User: The target is large ribosomal subunit protein uL24.

Target sequence: MAKPKIKFVPDSLHVKTGDIVYVISGKDKKMTGKVLKVFPKKGKIIVEGINIVTKHLKPSQVNPQGGVVQKEAAIFSSKVMLFDEKTKSPTRVGYEVRDGKKVRISKKSGEII

Starting antibody Fv, with heavy (HC) and light (LC) chains each numbered sequentially: VH: QVQLVQSGGGVVQPGRSLKLSCLASGYDITSNQMNWVKQRPGRGLEWIGRIYPDIDFKHYNQDFKDRFTISRDKSKNTLYLQMNSLRPEDTAVYYCARQKGRDFIDWGQGTLVTVSS VL: DIQMTQSPSTLSASVGDRVTITCKASENIRNLLSWYQQKPGKAPKLLIYGASILQTGVPSRFSGSGSGTDFTLTISSLQPDDFATYYCGQLPFDDMTFGQGTKVEVK

Structure prediction before any mutation:
């Protein structure tokens, strides 16, 4: 019986902090937001306004009553596409070398993004 | 504490331009999306547009995109609304608002713009 | 665009009354709805976010409920400070949409 091939964590994600992304699957499908943080080793990202969960703050000396807050939880980067602001639509990404540097290109507009 | 202090309003003639300012203090404006909201006298709230100040990415309500431009100066921690070709129906109070998640958590005091001859 | 319809447009009430304001979204927005209060001559103020979570400093007589398309703001015992106009709002990435407002005025 052959063992499954071990998956490796990619060196980088197709999105980076500061990108505007479009959610393609899950409960937040069709929503957009800015990437706040990336976790390359886990393949996850935090996106502003996306995957908002309720957190119950325990009572403490600083906040004796505790409380309820909402904050973004991480999602897999595979749930998003980069949003191309020029075309106002989701885009796949490509990579090119320009001036000796690898740059990320929107496949929809051809722009560096 | 966060404050949004607005300026730049006044009385202007139709066809003229006006630039409104919104000075943020207590935080760096690049930390949040920033918005402009219009309220005509005795009327409800109407969203004009939004900017991500760190990357200068803008999104406008279609009714405003041809005459109004949102900008910012990161070194001055200030948001701007450039209003061109002003009309009498642009007479309103204009608010800037700080967005966190999906909510406008802090608002400026408002700036009155009066367009009349 | 998602349309937000508030009712009633105007509500006359007395101090001590229970006040209920409704907001209906044209499509399912889950619990992603906020309530704002605006007093005459002043900026709007966030009261409730996530349909039911009170913003810091908001009195406990305010409450929000609902999910999907139908939402309610309730003031359990109206105080003099609560005569104001109330707006519901929601913000997808595209356009921010506000309801038309509900003015709560002295009976």
């Amino acid at each position: 019986m052959a063992k499954p091939k071990i998956k490796f964590v990619p060196d980088s994600l197709h999105v980076k902090t500061g990108d505007i992304v479009y959610v393609i699957s899950g409960k937040d499908k069709k929503m957009t937001g800015k990437v706040l943080k990336v976790f390359p080793k886990k393949g996850k990202i935090i996106v502003e306004g996306i995957n908002i969960v309720t957190k119950h703050l325990k009572p403490s000396q600083v906040n004796p009553q505790g409380g309820v807050v909402q904050k973004e939880a991480a999602i897999f980067s595979s749930k998003v596409m980069l949003f191309d602001e020029k075309t106002k639509s989701p885009t796949r990404v490509g990579y090119e070398v320009r001036d000796g540097k690898k740059v990320r290109i929107s496949k929809k507009s051809g722009e560096i993004i | 504490q966060v404050q949004l202090v607005q300026s730049g309003g006044g009385v202007v003639q139709p066809g003229r331009s006006l630039k409104l300012s919104c000075l943020a203090s207590g935080y760096d404006i690049t930390s949040n999306q920033m918005n402009w909201v219009k309220q005509r006298p005795g009327r409800g709230l109407e969203w004009i547009g939004r900017i991500y100040p760190d990357i200068d990415f803008k999104h406008y309500n279609q009714d405003f995109k041809d005459r109004f431009t949102i900008s910012r100066d990161k070194s001055k921690n200030t948001l701007y609304l450039q209003m061109n070709s002003l009309r009498p129906e642009d007479t309103a109070v204009y608010y800037c608002a700080r967005q966190k998640g999906r909510d406008f958590i802090d608002w400026g005091q408002g700036t009155l713009v009066t367009v009349s001859s | 665009d998602i349309q937000m319809t508030q009712s009633p447009s105007t509500l006359s009430a007395s101090v001590g009354d229970r006040v209920t304001i409704t907001c209906k979204a044209s499509e399912n927005i889950r619990n992603l709805l906020s309530w704002y209060q605006q007093k005459p001559g002043k900026a709007p103020k966030l009261l409730i976010y996530g349909a039911s979570i009170l913003q810091t400093g908001v009195p406990s007589r305010f409450s929000g409920s609902g999910s999907g398309t139908d939402f309610t703001l309730t003031i359990s015992s109206l105080q003099p400070d609560d005569f104001a106009t109330y707006y519901c709002g929601q913000l997808p990435f595209d356009d921010m949409t506000f309801g038309q407002g509900t003015k709560v005025e002295v009976k």

Advisor: All structures and binding effects here are computed predictions, not experimental measurements.

User: What does the first step, HC I55T and G101E with LC N31D, do?

Advisor: It is predicted to be strongly deleterious. Originally, HC Ile55 rests against target Ile20, and HC Gly101 lies near target Glu48 and Glu72. The variant cannot be placed reliably, but a glutamate beside those acids may be repelled.

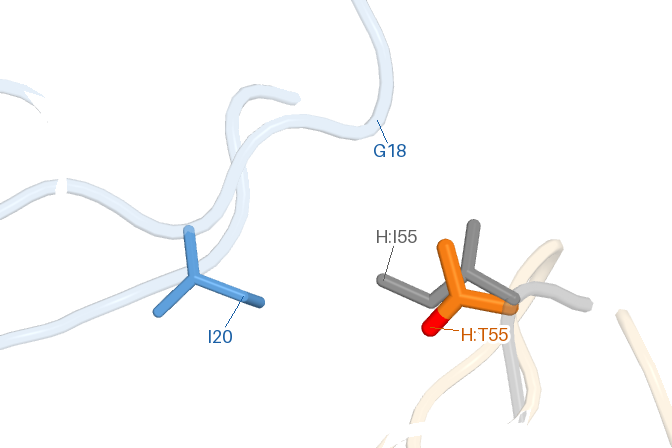
HC I55T overlaid on the earlier pose near target Gly18 and Ile20, with the old side chain gray, the new orange and the target blue. These views use one predicted model apiece and draw its polar contacts as dashes; only those that persist from model to model count as bonds in the text.

User: What about HC Q33H, I55Q and F57I?

Advisor: These are predicted to be strongly deleterious. The original residues hydrogen-bond to target Glu48 and cover Ile20, Phe83 and Glu85. Disturbing those contacts may be costly, though no dependable pose emerges. The starting design stays.

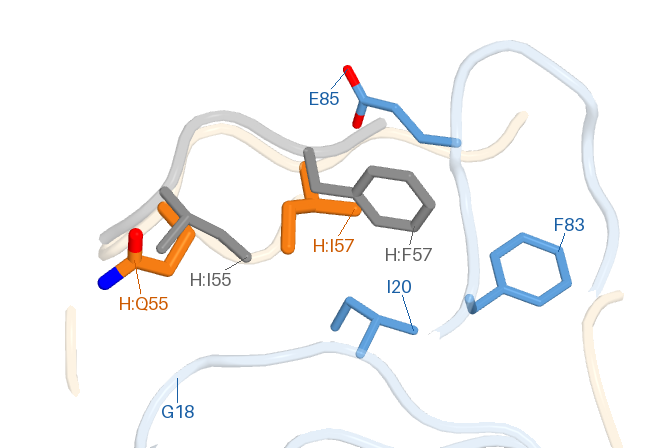
HC F57I and I55Q on the earlier pose, with target Ile20, Phe83 and Glu85.

User: And HC S31T and G101L with LC L32F and F93K?

Advisor: This step is also predicted to be strongly deleterious. Of the replaced residues, only LC Leu32 has a substantial contact, with target Met31. The variant's placement is uncertain, leaving the cause unexplained.

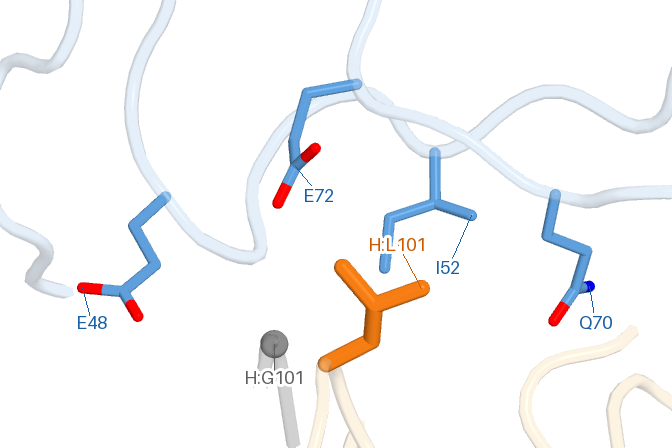
HC G101L with target Glu48, Ile52, Gln70 and Glu72.

User: How does HC I55V fare with LC F93K, D94N and M96I?

Advisor: The combination is predicted to be beneficial and becomes the best design so far. Where LC Asp94 has no lasting contact, asparagine hydrogen-bonds to the backbone of target Lys30 and Thr32 and lies against Met31. Its amide can donate hydrogen bonds, unlike aspartate, which may contribute, although no replacement is isolated. HC Val55 retains target Ile20, LC Lys93 grazes target Met31, and LC Ile96 stays off the interface.

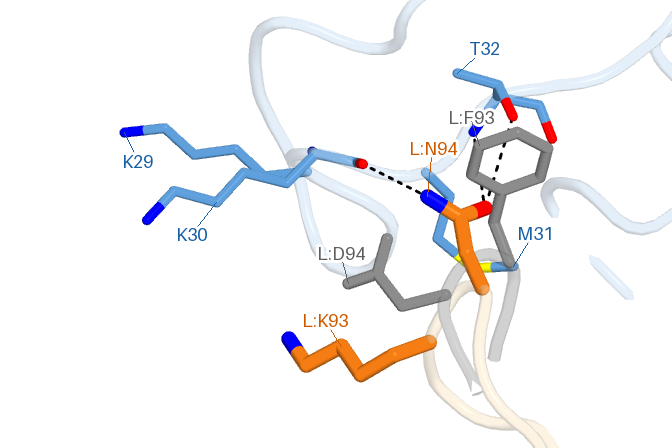
LC D94N and F93K on the new pose, with target Lys30, Met31 and Thr32.

User: What follows from HC D56E, G101N and R102Y with LC G50A?

Advisor: They are predicted to be strongly deleterious. HC Arg102 forms a salt bridge with target Asp28, bonds to the Gly49 backbone and touches Met31 and Ile52. Tyrosine lacks its charge, a plausible cost, but there is no trustworthy new pose.

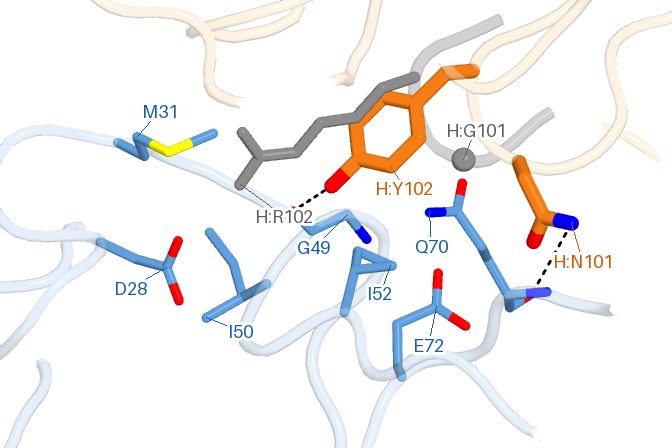
HC R102Y and G101N with target Asp28, Met31, Gly49 and Ile52.

User: And HC D28T, G101L and F104L?

Advisor: This step is predicted to be beneficial, and all three carry forward. HC Leu101 reaches target Ile52, Gln70, Lys71 and Glu72, plausibly filling space that glycine leaves empty, while HC Tyr52 and Arg102 shed some contacts. The other two positions make no steady contact but could act indirectly. G101L also appears in the deleterious third step, so context seems to matter.

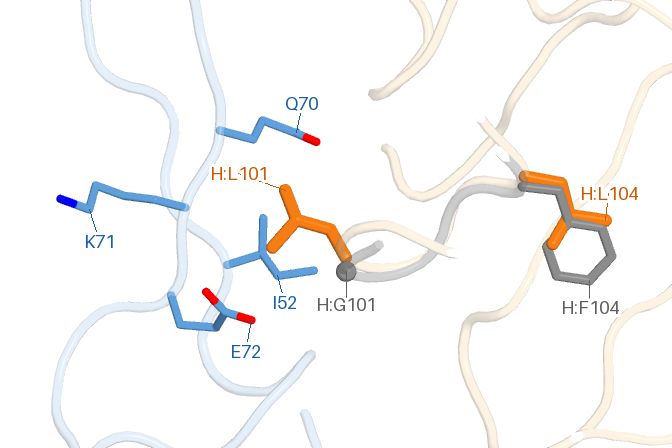
HC G101L and F104L with target Ile52, Gln70, Lys71 and Glu72.

User: What about HC D54E and L101Y with LC R30S and Y49K?

Advisor: The set is predicted to be deleterious. The pose shifts, and HC Tyr101 engages target Asp28 and Met31 instead of Gln70 through Glu72. LC Ser30 loses arginine's salt bridge to target Asp28. HC Glu54 still pairs with target Lys34 and LC Lys49 hydrogen-bonds to target Gln70, apparently without compensating.

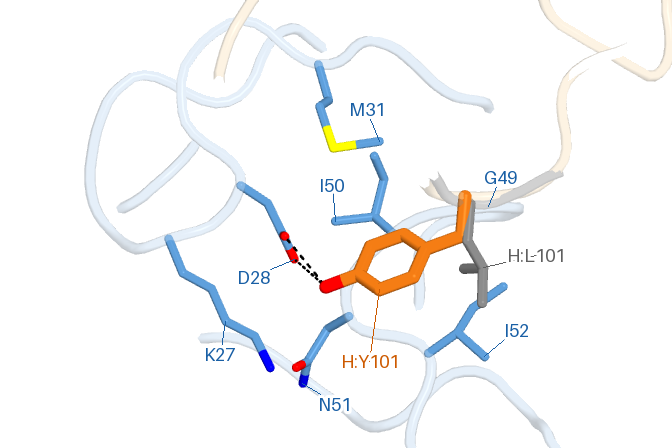
HC L101Y on the new pose, with target Asp28, Met31 and Ile52.

User: And HC T28D, Q33A and V55I with LC N94D?

Advisor: These are predicted to be deleterious. LC Asp94 keeps a bond to target Thr32 but loses the backbone bonds and Met31 contact, consistent with a preference for the amide. HC Ala33 hardly reaches target Glu48, and HC Arg102 loses its salt bridge.

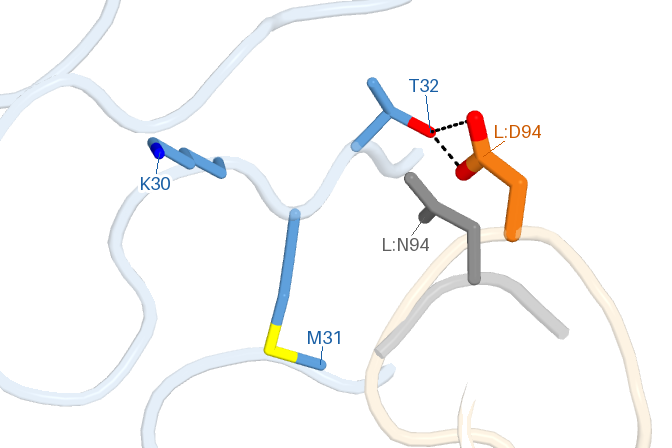
LC N94D with target Lys30, Met31 and Thr32.

User: What does LC L32V do alone?

Advisor: It is predicted to be neutral. Leucine only brushes target Ile52 here, so the shorter valine presumably gives up little by losing touch. Leucine stays.

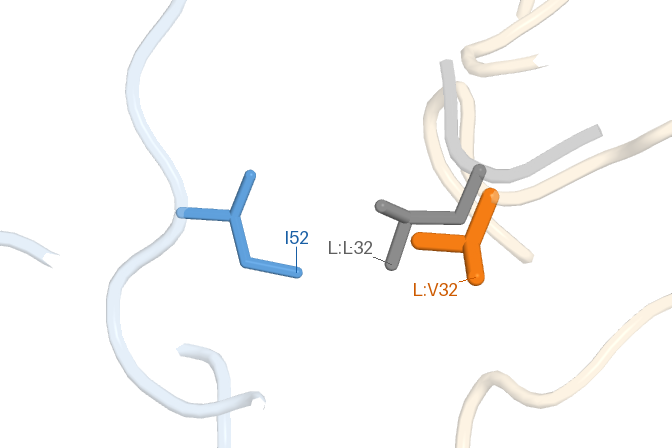
LC L32V with target Ile52.

User: How about HC D54W and R102I with LC R30E and N31T?

Advisor: This step is predicted to be strongly deleterious. Salt bridges to target Lys34 and Asp28 disappear and the binder shifts. New contacts, HC Trp54 with target Ile20 and LC Thr31 with target Thr54, seem a poor exchange for matched charges.

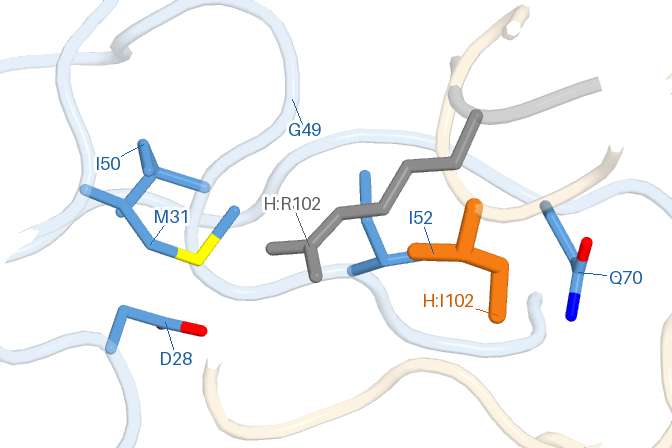
HC R102I with target Asp28, Met31, Gly49 and Ile52.

User: And LC L91Q alone?

Advisor: It is predicted to be beneficial and joins the best design so far. Both side chains merely skim target Met31, suggesting an indirect effect. LC Leu32 now settles against target Ile52, and LC Lys93 gains target Met31 and a backbone bond to Lys29, although LC Asn94 loses its bond to target Lys30.

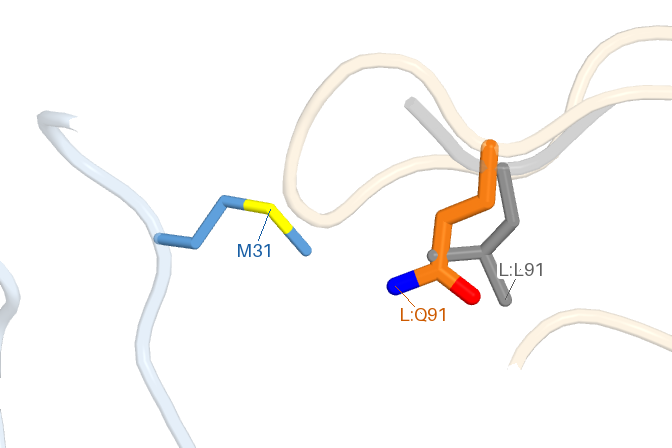
LC L91Q with target Met31.

User: What about HC F57R, H59L and R102Y with LC Y49E?

Advisor: Together they are predicted to be strongly deleterious. In a shifted pose, HC Arg57 leaves the target's Ile20 and Phe83 patch, HC Leu59 loses histidine's bond to target Thr32, and LC Glu49 leaves target Gln70. HC Tyr102 only grazes target Ile52. Any of these losses could matter.

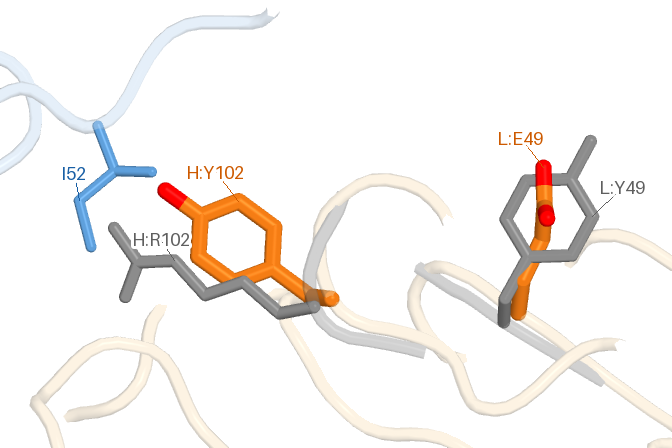
HC R102Y and LC Y49E on the new pose, with target Ile52.

User: And HC V55L with LC R30K and K93R?

Advisor: These are predicted to be neutral and are not kept. HC Leu55 adds contact with target Lys34. The LC replacements lose bonds to target Asp28 and Lys29 but still touch Lys27 and Met31. Preserving each side chain's character may limit the effect.

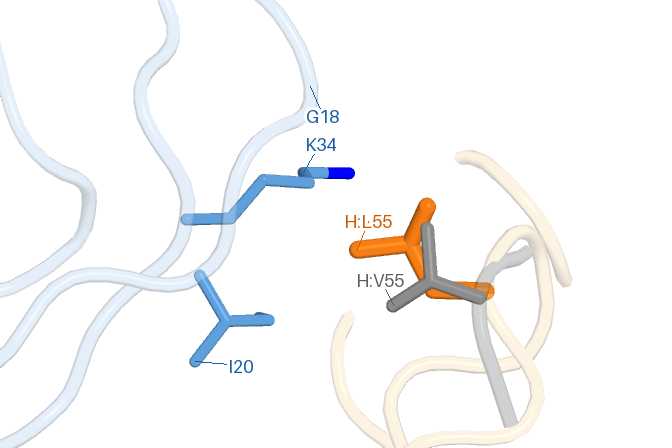
HC V55L with target Gly18, Ile20 and Lys34.

User: What comes of HC V55I and L101G with LC P92Y and K93F?

Advisor: The step is predicted to be strongly deleterious. HC Gly101 loses all of leucine's packing, HC Ile55 leaves target Ile20, and LC Phe93 loses target Lys29 and Met31. LC Tyr92, like proline, scarcely reaches the target. The sparser interface probably explains the decline.

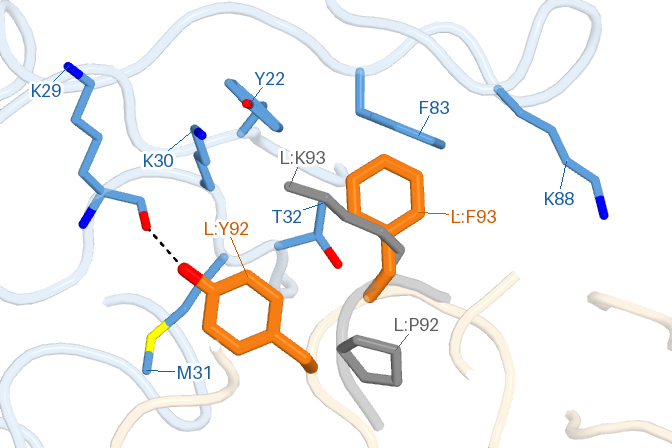
LC K93F and P92Y on the new pose, with target Lys29, Lys30 and Met31.

User: And HC D54E with LC G50S, I53S and N94A?

Advisor: They are predicted to be strongly deleterious. No reliable pose results, but alanine lacks the amide of LC Asn94, which bonds to target Thr32, and serine probably cannot cover target Val68 and Gln70 as LC Ile53 does.

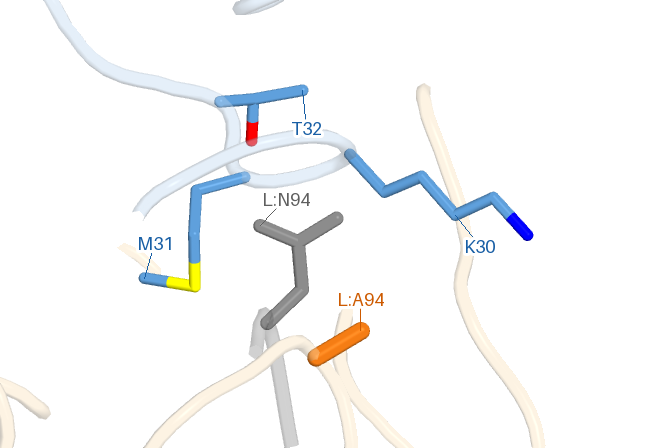
LC N94A with target Lys30, Met31 and Thr32.

User: What about LC K93S alone?

Advisor: It is predicted to be neutral. Serine loses the backbone bond to target Lys29 and most contact with Met31, suggesting both are dispensable. Lysine stays.

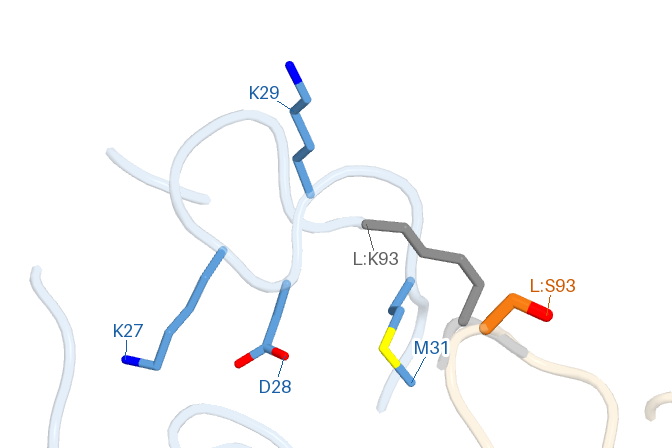
LC K93S with target Lys29 and Met31.

User: And HC Y52N?

Advisor: This too is predicted to be neutral, so tyrosine stays. Packing against target Lys34 gives way to a hydrogen bond with target Glu48, apparently an even trade.

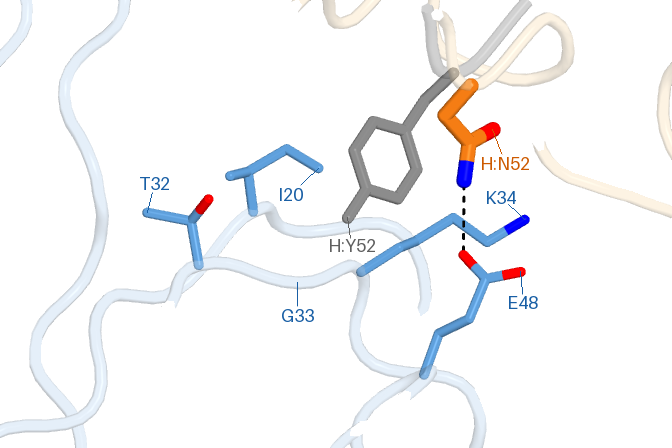
HC Y52N with target Lys34 and Glu48.

User: Which design is best overall?

Advisor: The one carrying HC D28T, I55V, G101L and F104L with LC L91Q, F93K, D94N and M96I. Together these are predicted to be strongly beneficial relative to the start, with a confidently modelled interface.

Final sequence: VH: QVQLVQSGGGVVQPGRSLKLSCLASGYTITSNQMNWVKQRPGRGLEWIGRIYPDVDFKHYNQDFKDRFTISRDKSKNTLYLQMNSLRPEDTAVYYCARQKLRDLIDWGQGTLVTVSS VL: DIQMTQSPSTLSASVGDRVTITCKASENIRNLLSWYQQKPGKAPKLLIYGASILQTGVPSRFSGSGSGTDFTLTISSLQPDDFATYYCGQQPKNDITFGQGTKVEVK

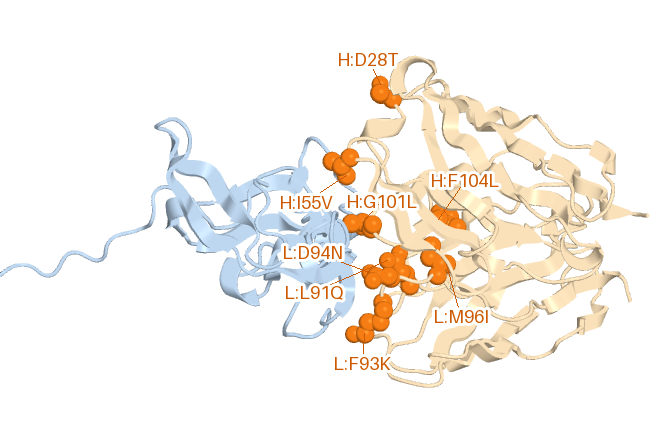
The final complex, with the target pale blue, the binder pale orange and the changed side chains as orange spheres.

User: What does this target want from a binder?

Advisor: The predictions favor matched charges: HC Arg102 against target Asp28, and HC Asp54 against target Lys34. They favor nonpolar or aromatic packing from HC Val55 and Phe57 around target Ile20, HC Leu101 between target Ile52 and Glu72, and LC Tyr49 and Ile53 over target Gln70. Polar side chains suit LC Asn94 and HC His59, both bonding to target Thr32. LC Gln91 is the only isolated gain, while the other preferences are inferred from grouped replacements.

HC position 52 and LC positions 32 and 93 tolerate the smaller residues tried singly. The predictions argue against removing the HC salt bridges, replacing HC Phe57, putting glycine or tyrosine in place of HC Leu101, or giving up the amide of LC Asn94.